Substitutions in a nanobody against soluble cytochrome O

The starting design is a 113-residue nanobody modelled against soluble cytochrome O from Rhodobacterales. It sits with CDR2 across the target's helices, while CDR1, CDR3 and part of the framework face the stretch near the target's C-terminus. All structures here are predicted, and every effect on binding is a model's judgement of the interface, not a measurement.

Target sequence, possibly one domain of the protein: MASNHSKSLILQSFESDRMDLEAFIPVFYRMLFATHPDLRALFPKDTARLEEKMLAALTHIAEAVEDTGRLNAILNKLGETHRKMQVSDAHFDGFIKSFTGALAHTLGPEWNDEMQQAWSDFLVYVAMKMNFLSSQRHKETQP

Starting nanobody: DVQLQASGGGSVQAGGSLRLSCVASQNISRFKYIGWYRQVPGSQRERVALIYRRVAIYAGSVEGRFTISRDNAKNSIYLQMNNLKPEDSAVYYCRAGSSSVYWGQGTQVTVSS

Computed backbone of the complex, before any changes:
Amino acid sequence: MASNHSKSLILQSFESDRMDLEAFIPVFYRMLFATHPDLRALFPKDTARLEEKMLAALTHIAEAVEDTGRLNAILNKLGETHRKMQVSDAHFDGFIKSFTGALAHTLGPEWNDEMQQAWSDFLVYVAMKMNFLSSQRHKETQP
Amino acid sequence: DVQLQASGGGSVQAGGSLRLSCVASQNISRFKYIGWYRQVPGSQRERVALIYRRVAIYAGSVEGRFTISRDNAKNSIYLQMNNLKPEDSAVYYCRAGSSSVYWGQGTQVTVSS
């Protein structure tokens, strides 16, 4: 996990009066699929169910940001659920851009470069702990 | 072609410290992934620490005791291991890569109780 300052910026985003997770999530998915249509195949067809699961996941993550052990347990469980999914670095870059773009839209004048970096680092942490990136899963060869 | 040379292993008493080093034959700033893995005979290789971009993660069993770092100027990857336990005994391998993955030859760490 990043520094205490970075954690506080993540919490500030979740706790902002401008943050409505139920409204944020459709904005994120609309941006993601508009800019990266090839990613749509990696996600369930049922949009309402997809958004419901994301809301639950983000709510649990928000509650655990300051408790590294609890956060890691949540992320490990999410990774187990998505074992068969592998995301390229390029697709993950698209995910980060869409997620932070939706945050910037939602948070408006509260958004700045420091929050952008904190969120980018946090999303990398989430993906790494979930073992979500294809290069993390590269089969190890013996020396 | 990239070669990774691991060193710094050895024998140490429980509670001790070791610093592993891994020197690359090329500029490591080009790699997206820098990591340390370990393996005991008969087991699968375990990820111990990994840097991706500017984020480091650790195996739960070493969190708070081990620190991965990189020094791009020296083309080196490090693993500082503190408060070592007998269960940390293994061969430690450095890993670096992007689309291609390169492994060091390994360095033995033995922690006696």

Numbering runs sequentially along each chain, without an antibody scheme. The binder's Leu50, Tyr52, Val55 and Ile57 gather around the target's Met128, on a largely hydrophobic patch that includes Val124, Tyr125 and Leu133. Around it, binder Lys32, Arg53 and Arg54 form salt bridges with target Asp89, Asp93 and Asp121, respectively. Binder Tyr33 hydrogen bonds to Asp89 and Ser135, Arg95 to the backbone of Ser135, and the backbone of Tyr58 to Lys129. Framework Tyr37 rests against the target's Glu140. Each trial alters the binder and is compared with the current lead, initially this design.

Trial 1, Ser99Asp, is predicted to strengthen binding greatly. Neither side chain at this CDR3 position holds a steady contact with the target. Elsewhere, binder Leu50 gains contact with Gln136, and Tyr52 stops leaning on Asp89. The new negative charge may suit the nearby target Lys139 or favor a useful loop shape, but the contacts do not settle the cause. Asp99 is carried forward in the current lead.

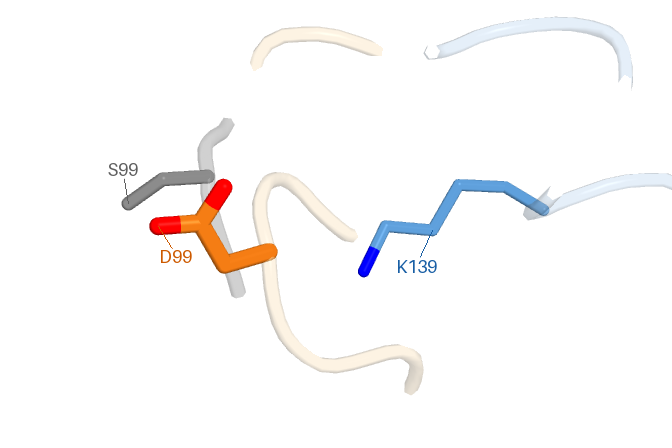
Ser99Asp near target Lys139, with the old side chain gray, the new one orange and target residues blue, as in all the close-ups. In every panel, a dashed line is a polar contact in that particular model; the text goes by what most predictions agree on, which may be fewer bonds.

In trial 2, Ile57Pro gives a far poorer predicted binder. The CDR2 isoleucine lies against the target's Tyr125, Met128 and Lys129, whereas the proline variant cannot be placed reliably. Proline offers less hydrophobic reach and restricts the backbone, and either could unsettle this part of the interface.

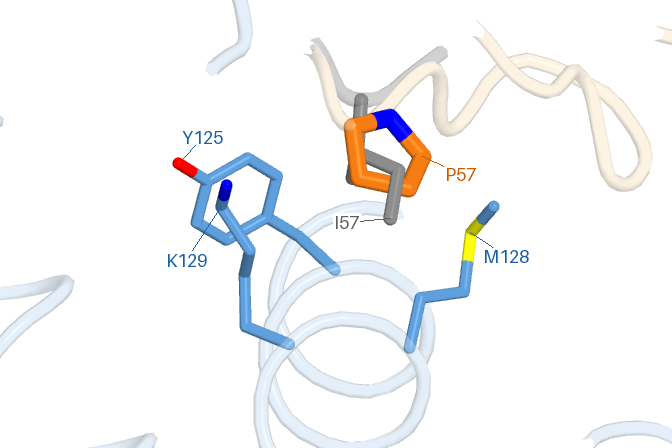
Ile57Pro laid onto the earlier design's pose, with target Tyr125, Met128 and Lys129.

Tyr58Ser, in trial 3, is expected to hurt considerably. Tyr58 in CDR2 bonds through its backbone to the target's Lys129, which serine only grazes. Binder Tyr33 also loses its hydrogen bonds to Ser135 and the Gln136 backbone. Since serine has the same backbone atoms, the aromatic ring probably helps hold that backbone in position.

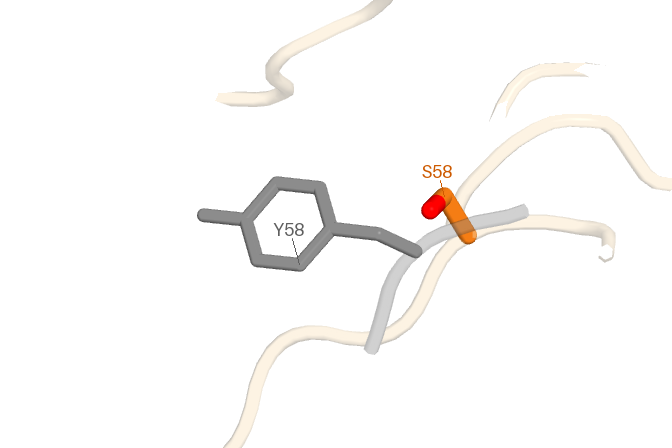
Tyr58Ser, with no target residue close enough to be drawn.

Trial 4 makes Arg53Tyr, which is predicted to be very damaging. The CDR2 salt bridge to the target's Asp93 becomes a hydrogen bond, the ring touches Val124, and the pose shifts. Binder Lys32 switches from Asp89 to Asp93, Tyr33 loses its bond to Ser135, and framework Arg47 loses a contact with Glu140. A positive charge at 53 seems to keep the binder aligned with the target's aspartates in a way that a neutral ring cannot.

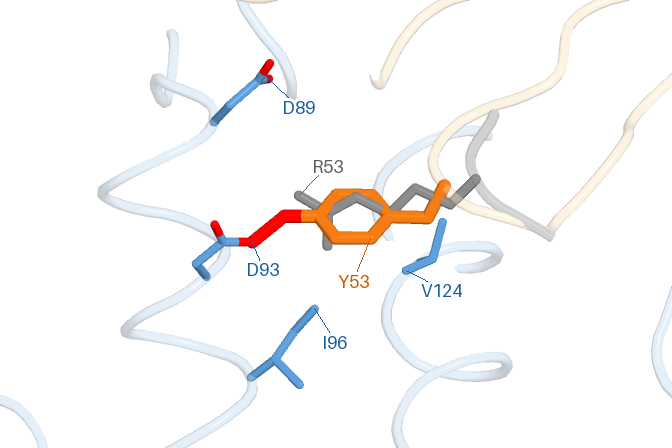
Arg53Tyr with target Asp89, Asp93, Ile96 and Val124.

With Ser100Met in trial 5, the design is less likely to bind, by the model. Neither residue at this CDR3 position engages the target consistently, so the longer, greasier side chain finds no lasting partner. Binder Arg47 loses its salt bridge to Glu140, which suggests an indirect effect, though the route is unclear.

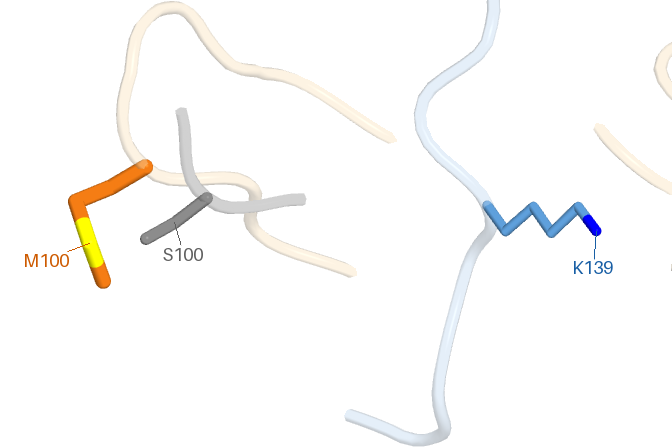
Ser100Met near target Lys139.

Trial 6, Arg95Asp, is predicted to weaken binding. In the current lead this CDR3 arginine only brushes the target's Lys139 and Glu140. Aspartate makes a hydrogen bond to His138, and binder Arg53 gains a salt bridge to Asp89, but Tyr33 loses its bonds to Ser135 and Gln136, and Arg47 its close contact with Glu140. Reversing the charge near Glu140 may disturb more than the new bonds repay.

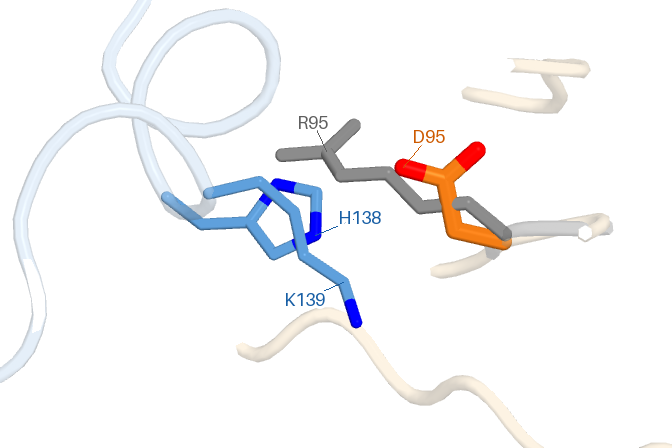
Arg95Asp with target His138 and Lys139, the old binder laid onto the new pose.

Lys32Arg gives a poorer predicted binder in trial 7. Both residues at this CDR1 position form a salt bridge with the target's Asp89, but lysine also nestles against it and arginine does not. The broader guanidinium group may fit less closely, so matching the charge appears to be only part of the requirement.

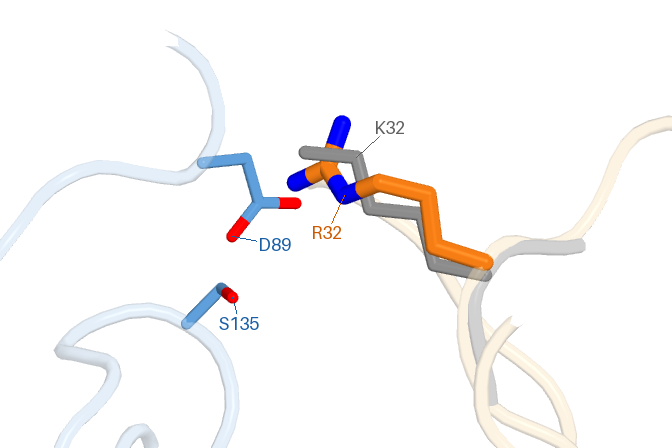
Lys32Arg with target Asp89 and Ser135.

In trial 8, Tyr33Phe is predicted to weaken binding sharply. The CDR1 ring still lies against the target's Ser135 and Gln136 and now touches Leu133, but the hydrogen bonds to Ser135 and the Gln136 backbone disappear. The binder's Arg47 salt bridge to Glu140 goes too. The residues differ only by a hydroxyl, which points to that group as an anchor on this polar stretch.

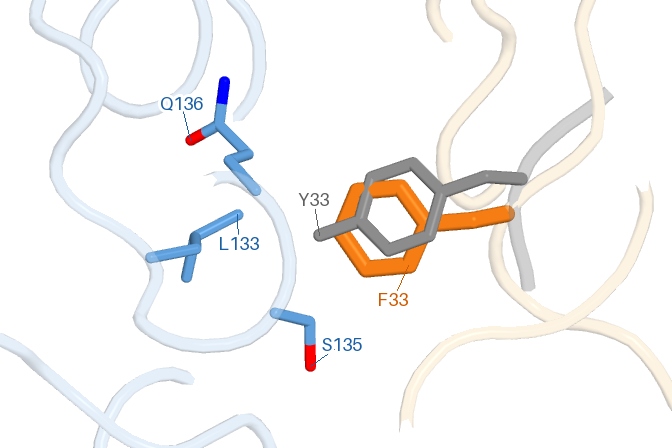
Tyr33Phe with target Leu133, Ser135 and Gln136.

Ile34Leu, in trial 9, is expected to help. Neither isomer makes sustained contact with the target, so direct contacts do not explain the gain. This CDR1 position usually faces into the nanobody's core, where leucine might better support the neighboring Lys32 and Tyr33. Leu34 joins Asp99 in the current lead.

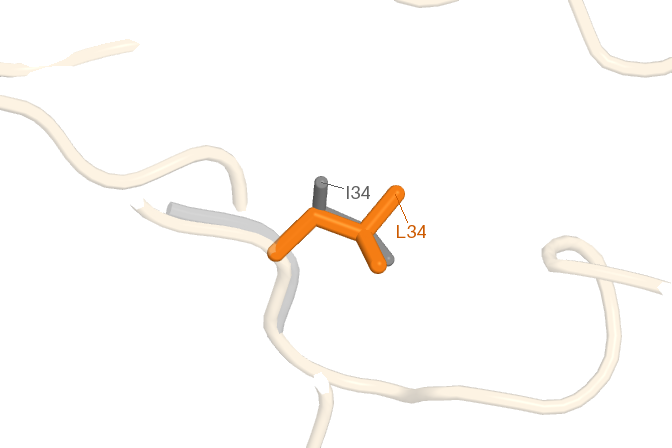
Ile34Leu, with no target residue within drawing range.

Trial 10 introduces Asp99Leu, and the design is much less likely to bind, by the model. Aspartate has only glancing contact with the target's His138, yet with leucine the model finds no dependable placement. Since aspartate is also well ahead of serine, the position seems to favor negative charge, or a loop shape that aspartate supports.

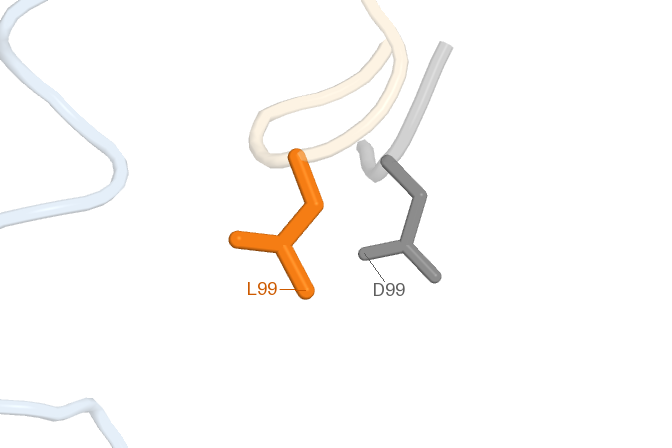
Asp99Leu, with no target residue near enough to show.

Tyr52Phe is predicted to be highly damaging in trial 11. In the current lead this CDR2 tyrosine covers the target's Val124, Met128 and Leu133 and hydrogen bonds to Asp89. Phenylalanine keeps the hydrophobic contacts and touches Asp89 but cannot make that bond. Binder Tyr33 also loses its bond to Gln136, and Tyr37 its bond to Glu140. Tyrosine probably suits this spot because it serves both the hydrophobic patch and its acidic edge.

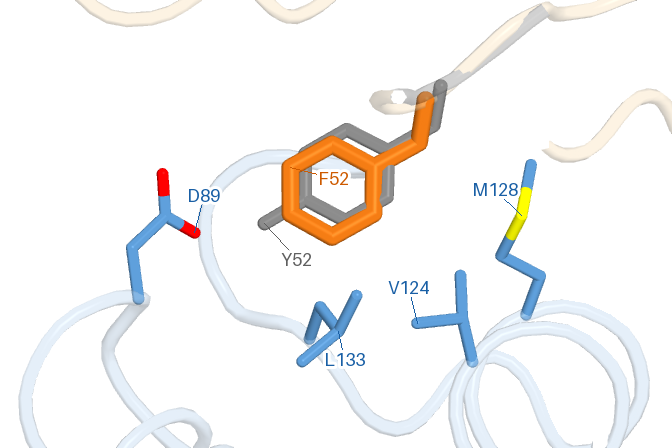
Tyr52Phe with target Asp89, Val124, Met128 and Leu133.

In trial 12, Ser98Glu is expected to hurt badly. The CDR3 serine sits just within reach of the target's His138, while glutamate lies against Asp89. Binder Lys32 and Tyr52 gain some contact, but Tyr33 loses its hydrogen bonds to Ser135 and Gln136, and Tyr37 its bond to Glu140. Two adjacent carboxylates plausibly repel, so the benefit of an acid at 99 does not extend to its neighbor.

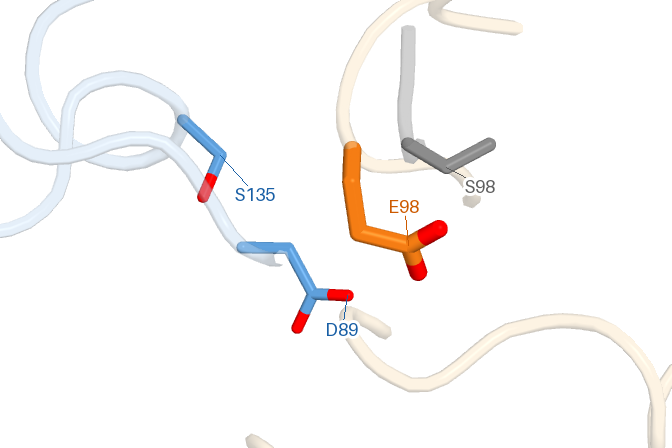
Ser98Glu with target Asp89 and Ser135, the old binder laid onto the new pose.

Trial 13, Val101Leu, yields a much poorer predicted binder. The CDR3 valine lightly touches the target's His138 and Lys139, and leucine keeps no regular contact. Binder Tyr37 loses its hold on Glu140, and Leu50 parts from Gln136. The longer, differently branched side chain may alter how the target's loop settles against the framework.

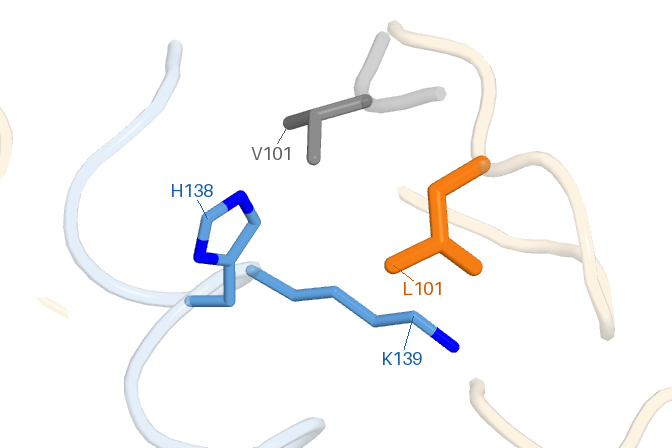
Val101Leu with target His138 and Lys139.

Val55Arg, in trial 14, is predicted to weaken binding severely. The CDR2 valine fits among the target's Asp121, Val124, Tyr125 and Met128, and the arginine variant has no trustworthy docked structure. Although Asp121 offers an opposite charge, it already pairs with binder Arg54, and this mostly hydrophobic niche is probably too tight for a long, charged side chain.

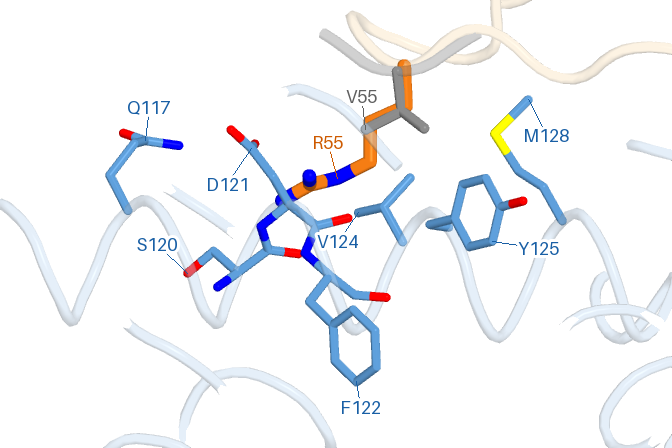
Val55Arg laid onto the earlier design's pose, with target residues including Asp121, Val124, Tyr125 and Met128.

Trial 15 applies Arg95Asp to the lead that now carries Leu34, and it is predicted to be very damaging. Here the arginine lies against the target's Glu140 and hydrogen bonds to the backbone of His138, Lys139 and Glu140. Aspartate exchanges these for a salt bridge with Lys139, while binder Tyr37 moves from Glu140 to Lys139 and Tyr58 loses its bond to Lys129. The penalty is larger than in trial 6, perhaps because arginine now has more to lose: it can donate hydrogen bonds to backbone carbonyls, which aspartate cannot.

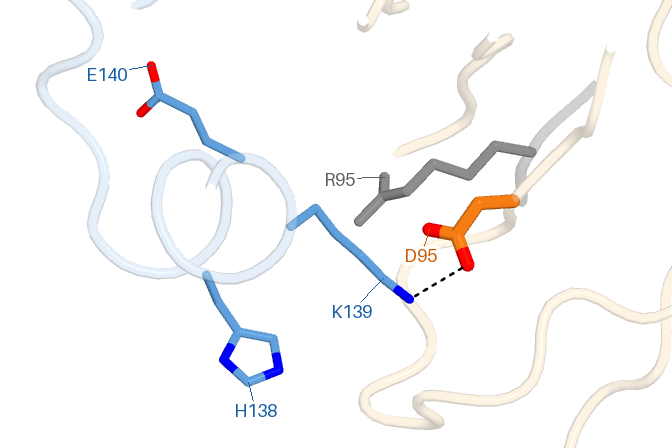
Arg95Asp with target His138, Lys139 and Glu140.

With Val101Thr in trial 16, the design is far less likely to bind, by the model. Threonine sits more firmly against the target's His138 than valine does, but binder Arg95 loses its bond to the His138 backbone, Tyr37 its bond to Glu140, and Trp103 its contact with Thr141. Threonine keeps valine's shape and leucine its hydrophobicity, so this position appears to need both together.

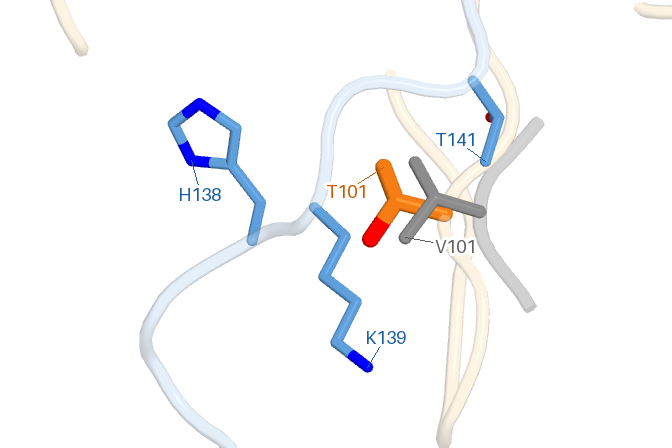
Val101Thr with target His138, Lys139 and Thr141.

Trial 17, Ile57Gly, is expected to hurt greatly. Glycine removes the side chain that covers the target's Tyr125, Met128 and Lys129, and the model cannot settle on a binding arrangement. Rigid proline and flexible glycine both do poorly, so the likeliest shared cause is the loss of isoleucine's hydrophobic bulk.

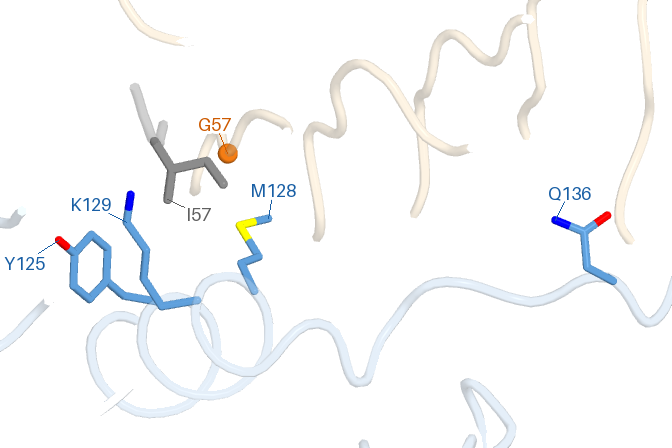
Ile57Gly with target Tyr125, Met128, Lys129 and Gln136.

The best design overall is Ile34Leu + Ser99Asp, a far better predicted binder than the start, with a confidently modelled interface. Neither substitution makes a steady target contact, so both probably act indirectly.

Final nanobody: DVQLQASGGGSVQAGGSLRLSCVASQNISRFKYLGWYRQVPGSQRERVALIYRRVAIYAGSVEGRFTISRDNAKNSIYLQMNNLKPEDSAVYYCRAGSDSVYWGQGTQVTVSS

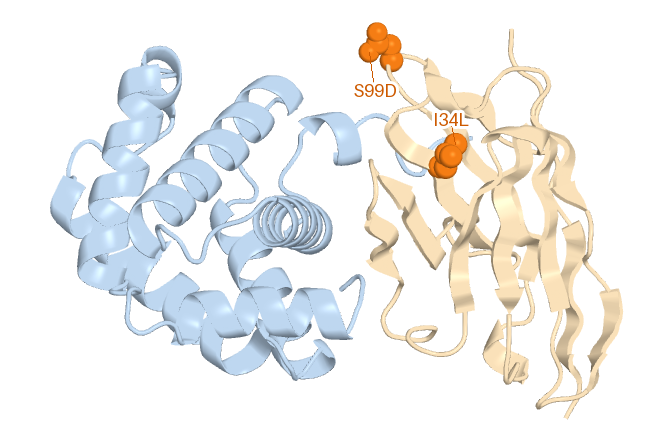
The whole final complex, with the target pale blue, the binder pale orange and the side chains that differ from the start as orange spheres.

The predictions favor a binder that covers the patch around the target's Met128 with compact valine at 55, bulky hydrophobic isoleucine at 57 and tyrosine at 52, with Tyr58 supporting the adjoining backbone bond to Lys129. They favor keeping the hydroxyls of Tyr52 and Tyr33, for target Asp89 and for Ser135 and Gln136, respectively. The target's aspartates are best met by positive side chains: lysine at 32 for Asp89 and arginine at 53 for Asp93. Binder Arg54 pairs with Asp121, though it was never varied.

Along the target's C-terminal loop, the predictions favor Arg95 for the backbone from His138 to Glu140, with Val101 nearby. In the final model, framework Tyr37 and Arg47 hold Glu140, Trp103 lies along Thr141 to Pro143, and Arg45 touches Pro143, all untested by substitution. Away from steady contact, Leu34, Asp99 and the serines at 98 and 100 are preferred. The changes to avoid, on these predictions, are acids at 95 or 98, greasy side chains at 99 or 100, a long charged residue at 55 and loss of bulk at 57 or 58. Even conservative swaps at 32, 33, 52 and 101 are expected to cost binding.